Client: The target is an SMI1/KNR4 family protein from Paenibacillus.

Target sequence: MLNISEIRQLFKLNGLSFTHGLTNEEFKQIEKTYDLRFPPDLREMLSHMLPIGHGFPIWRDLSQRGIASMRQYLNMPLEGILFDVQYNQFWYPAWGERPEDNKAALEMARQQYAKVPPLVPLYNHRYMPTEPYEVGNPVLSVYQTDVIVYGANLEDYLQIEFNRKPYEDMDFASVKPIEFWLDLDRTI

Starting 65-residue minibinder: MPLSPETLETIREAFARFPDELAALGLTEEEVLSALEELESRGVPFPDPDTIWHFLRYAARRARR

Predicted structure:
């Protein structure tokens, strides 16, 4: 389980801000609004502290503008994949034969994307898959179809992202094999 | 045109954070700068170190062709 006081200290040492954690009612509203489910360890962290500032998801802002901003953020991984389908000949092998018509290929990619493990944003373009529903999922940097493992789990990620631990000290052997997202990286 | 001071600092940070990973890409300093000048000329906003890493991974794939 996460050591929240260490995470708070890590934030302070890096000049990062946070506010009071999300309440159970806020979690219910957020998860209903965005049709998502926070991974258990991320939920635990967010219940004790909510990171704020540039690059962090604005989970608490359920105004019309806040929701529009978050829907765009949540949609960024799909938009990146569609960009590569359209302009870089990307096609995931398990989707079967790529349609010749580009509009049809994009539509099929959208339909298939609905079946991949959903991502929840953490910071900038770092995301955590929500499947399997358990602690210890990896944190991924997702830029179009290029995916970099940025932490073997949430605690590992926070130490790496905020300079307590060098990237090379990641527990690479413990990284769960997340379907789709880590299969993209295998062809590189 | 030369990279902005902000981009140069982000490149330094990327190499400090991911030295072995970036070295393994096999890009010369000139190839790194050329790829990132292209990024900046396209108006990509203020990159962070992992954005630098992503773009250099793309550059390395192109260089292998």
């Amino acid at each position: 389980m996460l050591n929240i006081s260490e995470i708070r200290q890590l934030f302070k040492l890096n000049g990062l801000s946070f506010t009071h954690g999300l309440t159970n009612e806020e979690f219910k509203q957020i998860e209903k609004t965005y049709d998502l489910r926070f991974p258990p360890d991320l939920r635990e962290m967010l219940s004790h502290m909510l990171p704020i500032g540039h690059g962090f998801p604005i989970w608490r802002d359920l105004s019309q503008r806040g929701i529009a901003s978050m829907r765009q953020y949540l949609n960024m991984p799909l938009e990146g994949i569609l960009f590569d389908v359209q302009y870089n000949q990307f096609w995931y092998p398990a989707w079967g034969e790529r349609p010749e018509d580009n509009k049809a290929a994009l539509e099929m990619a959208r339909q298939q994307y609905a079946k991949v493990p959903p991502l929840v944003p953490l910071y900038n373009h770092r995301y955590m898959p929500t499947e399997p529903y358990e602690v210890g999922n990896p944190v991924l940097s997702v830029y179009q179809t290029d995916v970099i493992v940025y932490g073997a789990n949430l605690e590992d990620y926070l130490q790496i992202e905020f300079n307590r631990k060098p990237y090379e000290d990641m527990d690479f052997a413990s990284v769960k094999p997340i379907e789709f997202w880590l299969d993209l990286d295998r062809t590189i | 045109m030369p990279l902005s001071p902000e981009t140069l600092e982000t490149i330094r940070e990327a190499f400090a954070r991911f030295p072995d990973e970036l070295a393994a890409l096999g890009l010369t300093e000139e190839e790194v700068l050329s790829a990132l000048e292209e990024l900046e000329s396209r108006g990509v906003p203020f990159p962070d170190p992992d954005t630098i890493w992503h773009f250099l991974r793309y550059a390395a794939r192109r260089a292998r062709r």

Where does the binder sit?

Consultant: Mainly on the target strands carrying Arg126, Ser141, Tyr143, Asp146, Ile148 and Tyr150, and on nearby loops. The binder's fourth helix supplies most contacts. None of these binders has been made or assayed, so all structures and binding effects are predictions.

Client: The first round is Asp20Tyr/Arg61Asn. Binder Asp20, in helix 2, lies near the like-charged target Glu168, while Arg61, in helix 4, forms a salt bridge with target Asp146.

Consultant: The variant is predicted to bind much more weakly, with no reliable placement. Losing the bridge may outweigh any relief of repulsion, but the two effects cannot be separated.

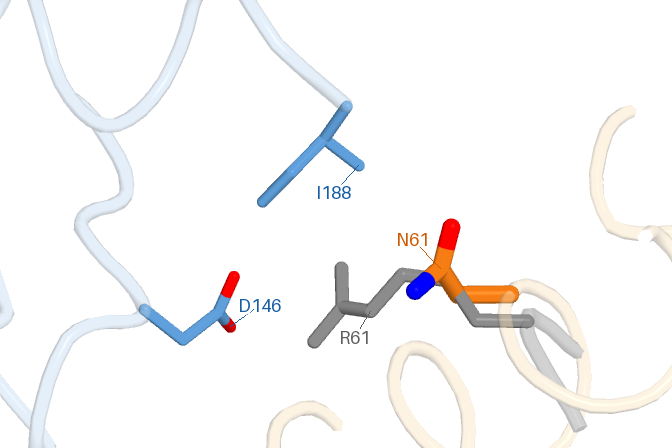
Arg61Asn overlaid on the parent pose near target Asp146 and Ile188, with the old side chain gray, the new one orange and target residues blue. Dashes in these pictures mark polar contacts in a single prediction; some don't hold up in repeat predictions, and the text doesn't count them.

Client: What about Phe18Tyr? This binder loop residue rests against target Tyr150 and Tyr167.

Consultant: The modelled interaction gets far weaker, and the binder's position becomes uncertain. The added hydroxyl may be hard to accommodate against those rings without a hydrogen-bond partner.

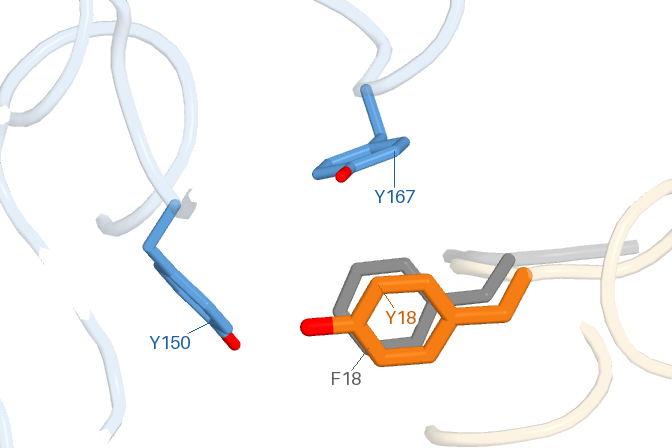
Phe18Tyr overlaid on the parent pose, with target Tyr150 and Tyr167.

Client: Next is Arg17Lys, in helix 1. The arginine touches target Glu161 and hydrogen-bonds to Asn163 and the backbone of Ile160 and Glu161.

Consultant: This is predicted to be helpful, and it joins the parent sequence. Lysine keeps those bonds and adds packing against target Tyr150 and Ile160. Its compact charged tip probably fits the backbone carbonyls better.

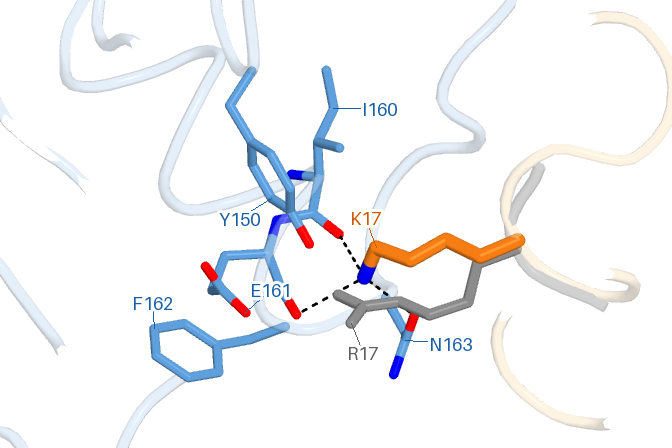
Arg17Lys with target Tyr150, Ile160, Glu161 and Asn163.

Client: And Glu21Gln, where binder helix 2 leans on target Tyr167?

Consultant: It is predicted to be harmless but no real gain, so the parent sequence keeps Glu21. Glutamine makes the same contact, suggesting that shape matters more here than negative charge.

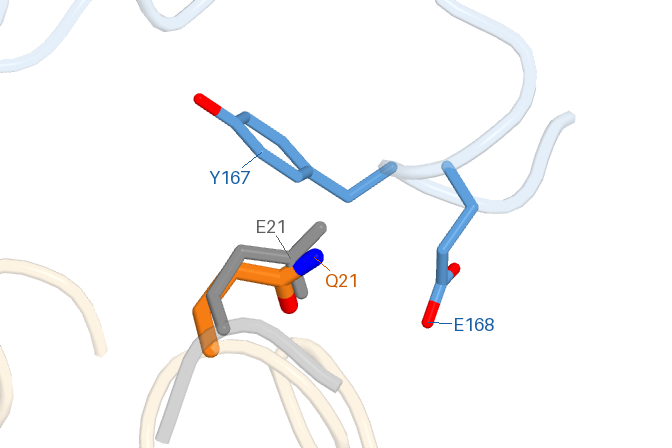
Glu21Gln with target Tyr167 and Glu168.

Client: How does His54Tyr fare? This helix 4 histidine hydrogen-bonds to target Ser141 and Asp146 and nestles against Tyr143 and Ile148.

Consultant: Much weaker binding is predicted, and no dependable complex emerges. Tyrosine is probably too large, and unable to reproduce the bonding of histidine's ring nitrogens.

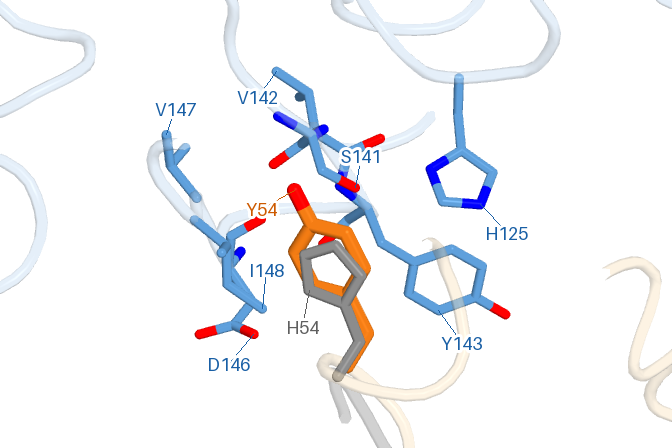
His54Tyr overlaid on the parent pose, with target Ser141, Tyr143, Asp146 and Ile148.

Client: Arg57Met changes a helix 4 residue that pairs with target Asp146 and lies against Ile148.

Consultant: That mutation is predicted to be very harmful, leaving the new contacts uncertain. Methionine offers a long nonpolar chain but no salt bridge, so the charge appears important.

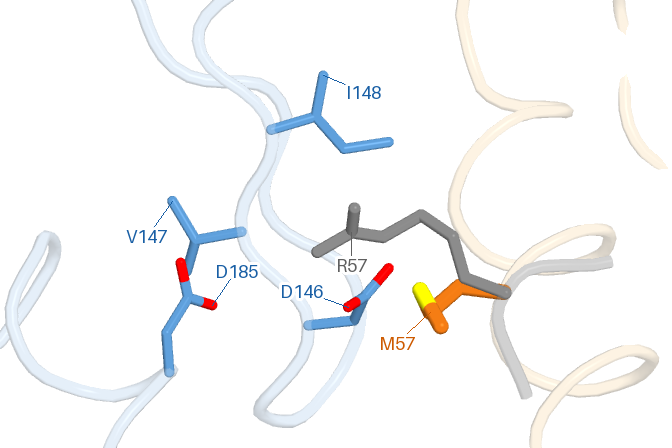
Arg57Met overlaid on the parent pose, with target Asp146 and Ile148.

Client: Beside it comes Tyr58Arg. The tyrosine touches target Asp146.

Consultant: The modelled interaction gets stronger, and Arg58 is carried forward with Lys17. It forms a salt bridge with target Asp84, hydrogen-bonds to Gln144 and lies along Tyr143. Its reach and charge likely recruit partners that tyrosine misses.

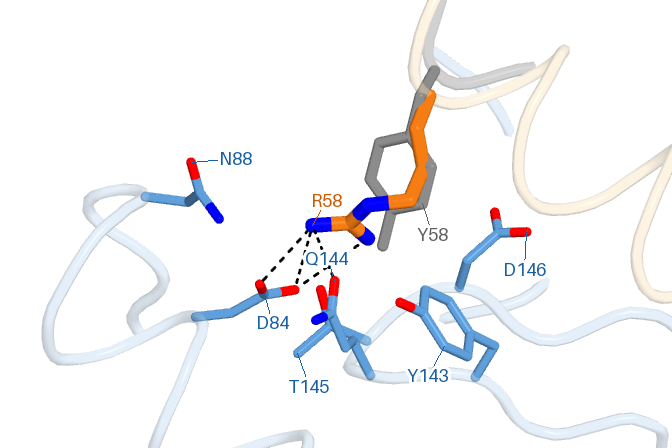
Tyr58Arg with target Asp84, Tyr143, Gln144 and Asp146.

Client: What of Asp48Ile/His54Gln? Binder loop residue Asp48 hydrogen-bonds to target Asn124 and pairs with Arg126. Binder His54 still bonds to target Ser141 and Asp146.

Consultant: This pair is predicted to bind far more weakly, without a convincing arrangement. Isoleucine cannot make aspartate's polar contacts, and glutamine lacks histidine's ring. Either could be responsible.

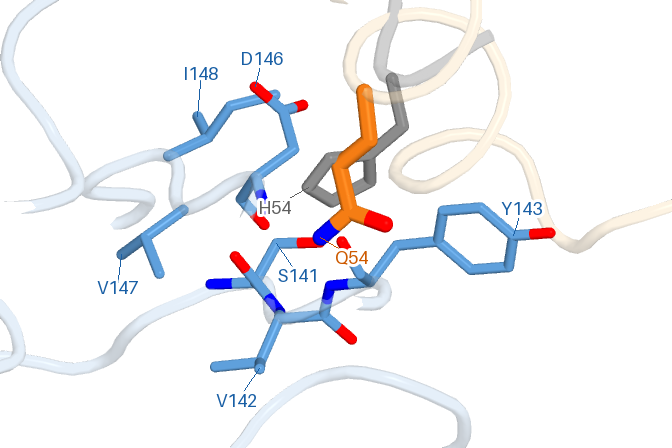
His54Gln overlaid on the parent pose, with target Ser141, Tyr143 and Asp146.

Client: Arg58Thr replaces the arginine contacting target Asp84, Tyr143 and Gln144.

Consultant: The modelled interaction becomes much weaker. Threonine finds no lasting partner, presumably being too short and uncharged. Elsewhere, binder Thr51 gains a hydrogen bond to target His125, while binder Asp50 loses its packing against target Ser141.

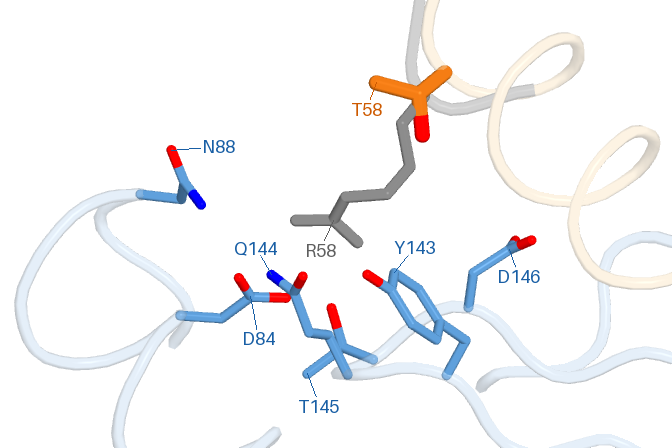
Arg58Thr with target Asp84, Tyr143 and Gln144.

Client: Now Asp50Leu/Arg57Met, both in helix 4. Asp50 pairs with target Arg126, hydrogen-bonds to Ser141 and touches Tyr150. Binder Arg57 engages target Asp146, Ile148 and the Val147 backbone.

Consultant: Together they are predicted to be very harmful, and the binder cannot be placed reliably. Both remove a salt bridge, but Arg57Met is already damaging alone, so the cost of Asp50Leu is unknown.

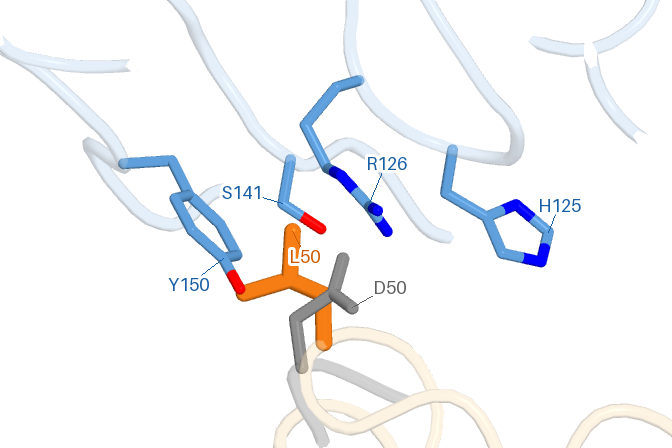
Asp50Leu overlaid on the parent pose, with target Arg126, Ser141 and Tyr150.

Client: What happens with Glu21Arg, at the contact with target Tyr167?

Consultant: The design is predicted to bind much more weakly. Arg21 holds no stable contact, binder Asp50 loses packing against target Ser141, and binder Arg57 loses its bond to target Val147. Since glutamine is tolerated, the likely problem is added length or positive charge.

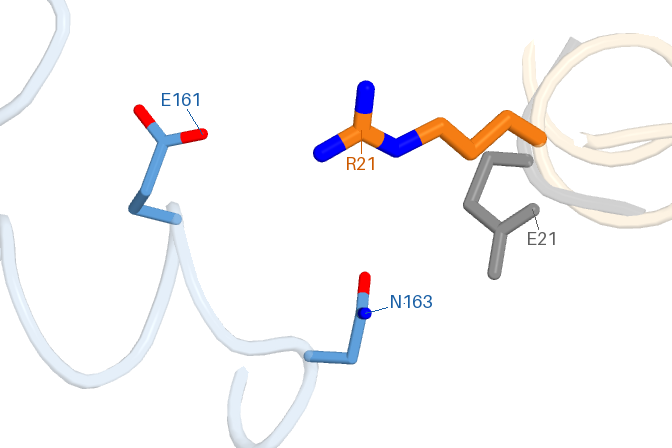
Glu21Arg, with the parent binder overlaid on the new pose, and target Glu161 and Asn163.

Client: Then Phe18Tyr/Arg62Tyr. Binder Phe18 meets target Tyr150 and Tyr167, whereas Arg62, in helix 4, has no regular partner.

Consultant: The modelled interaction is far weaker, with no trustworthy geometry. Phe18Tyr could account for that alone, and Arg62Tyr does not rescue it.

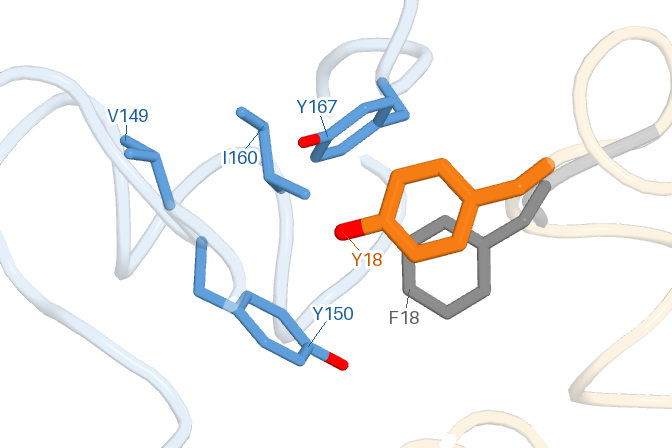
Phe18Tyr overlaid on the parent pose, with target Tyr150, Ile160 and Tyr167.

Client: And Arg42Glu/Thr51Met? Arg42, in helix 3, makes no consistent contact, and Thr51, in helix 4, only grazes target His125.

Consultant: This variant is predicted to bind more tightly, so both mutations enter the parent sequence. Glu42 hydrogen-bonds to target Tyr143, and Met51 settles against His125 and Tyr143. In the binder loop, Val44, the Pro45 backbone and Phe46 now meet target Tyr143, His125 and the target's own His54, respectively, although binder Arg58 loses its bond to target Gln144. The broader interface plausibly explains the gain, but neither mutation can be credited alone.

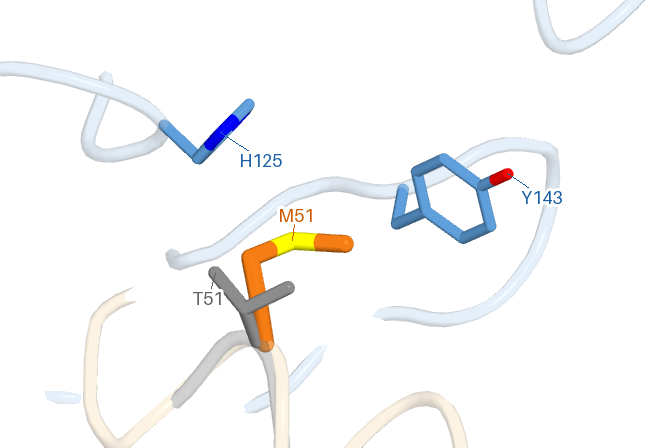
Thr51Met with target His125 and Tyr143.

Client: Pro47Asp alters a binder loop residue with no persistent target contact.

Consultant: It is predicted to be harmful. Asp47 hydrogen-bonds to target His54, and binder Arg58 regains its bond to target Gln144, but the contacts just gained by binder Glu42, Pro45 and Phe46 disappear. Proline's rigidity may hold this loop in shape.

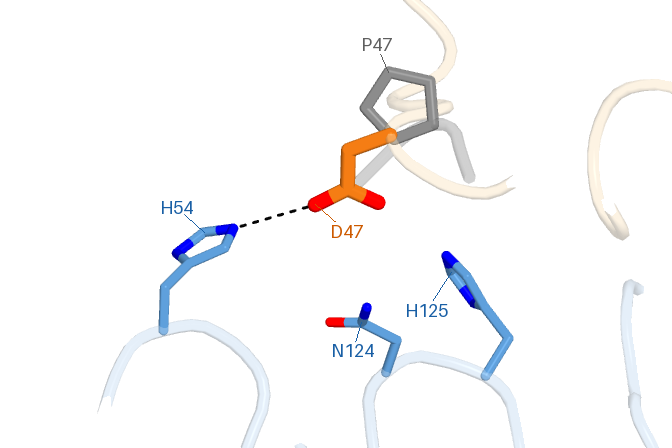
Pro47Asp with target His54, Asn124 and His125.

Client: What about Met51Gly/His54Arg? Binder Met51 covers target His125 and Tyr143, and binder His54 sits on the strands, bonded to target Ser141 and Asp146.

Consultant: Predicted binding is far weaker in this round, with no well-defined complex. Glycine removes packing and may loosen the helix, while arginine may not fit histidine's space. Their shares are unresolved.

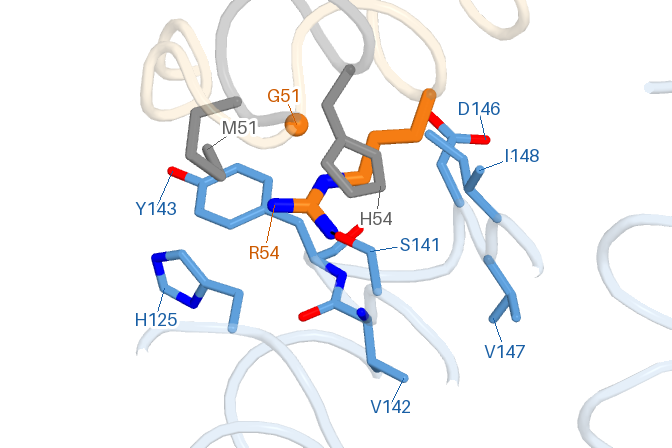
Met51Gly/His54Arg with target His125, Ser141, Tyr143 and Asp146.

Client: Which design is best overall?

Consultant: The one carrying Arg17Lys/Arg42Glu/Thr51Met/Tyr58Arg. It is predicted to bind much more tightly than the start, with a confidently modelled interface.

Final sequence: MPLSPETLETIREAFAKFPDELAALGLTEEEVLSALEELESEGVPFPDPDMIWHFLRRAARRARR

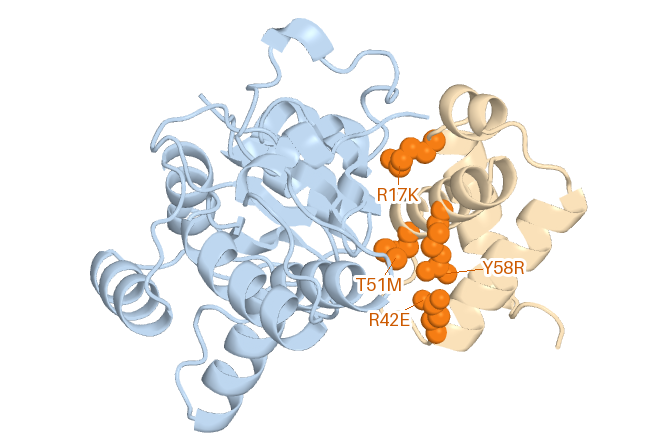
The final complex, with the target pale blue, the binder pale orange and side chains that differ from the start as orange spheres.

Client: So what does this target want from a binder?

Consultant: The predictions favor a helix laid across the target's strands, with histidine at binder position 54 bonding to target Ser141 and Asp146, and arginine at 57 pairing with that aspartate. Binder Arg61 also pairs with it, and binder Asp48 and Asp50 meet target Arg126, though the mutations at those three positions come only in pairs. At binder position 58, arginine is preferred over tyrosine or threonine, although it has no steady contact in the final model.

Around that core, they favor a binder with lysine at 17 for backbone bonding, phenylalanine at 18 for aromatic packing, glutamate or glutamine at 21, proline at 47, and Glu42 together with Met51 around target Tyr143. They argue against tyrosine at binder positions 18 or 54, arginine at 21, removing the charge at 57, and trading the loop proline for aspartate.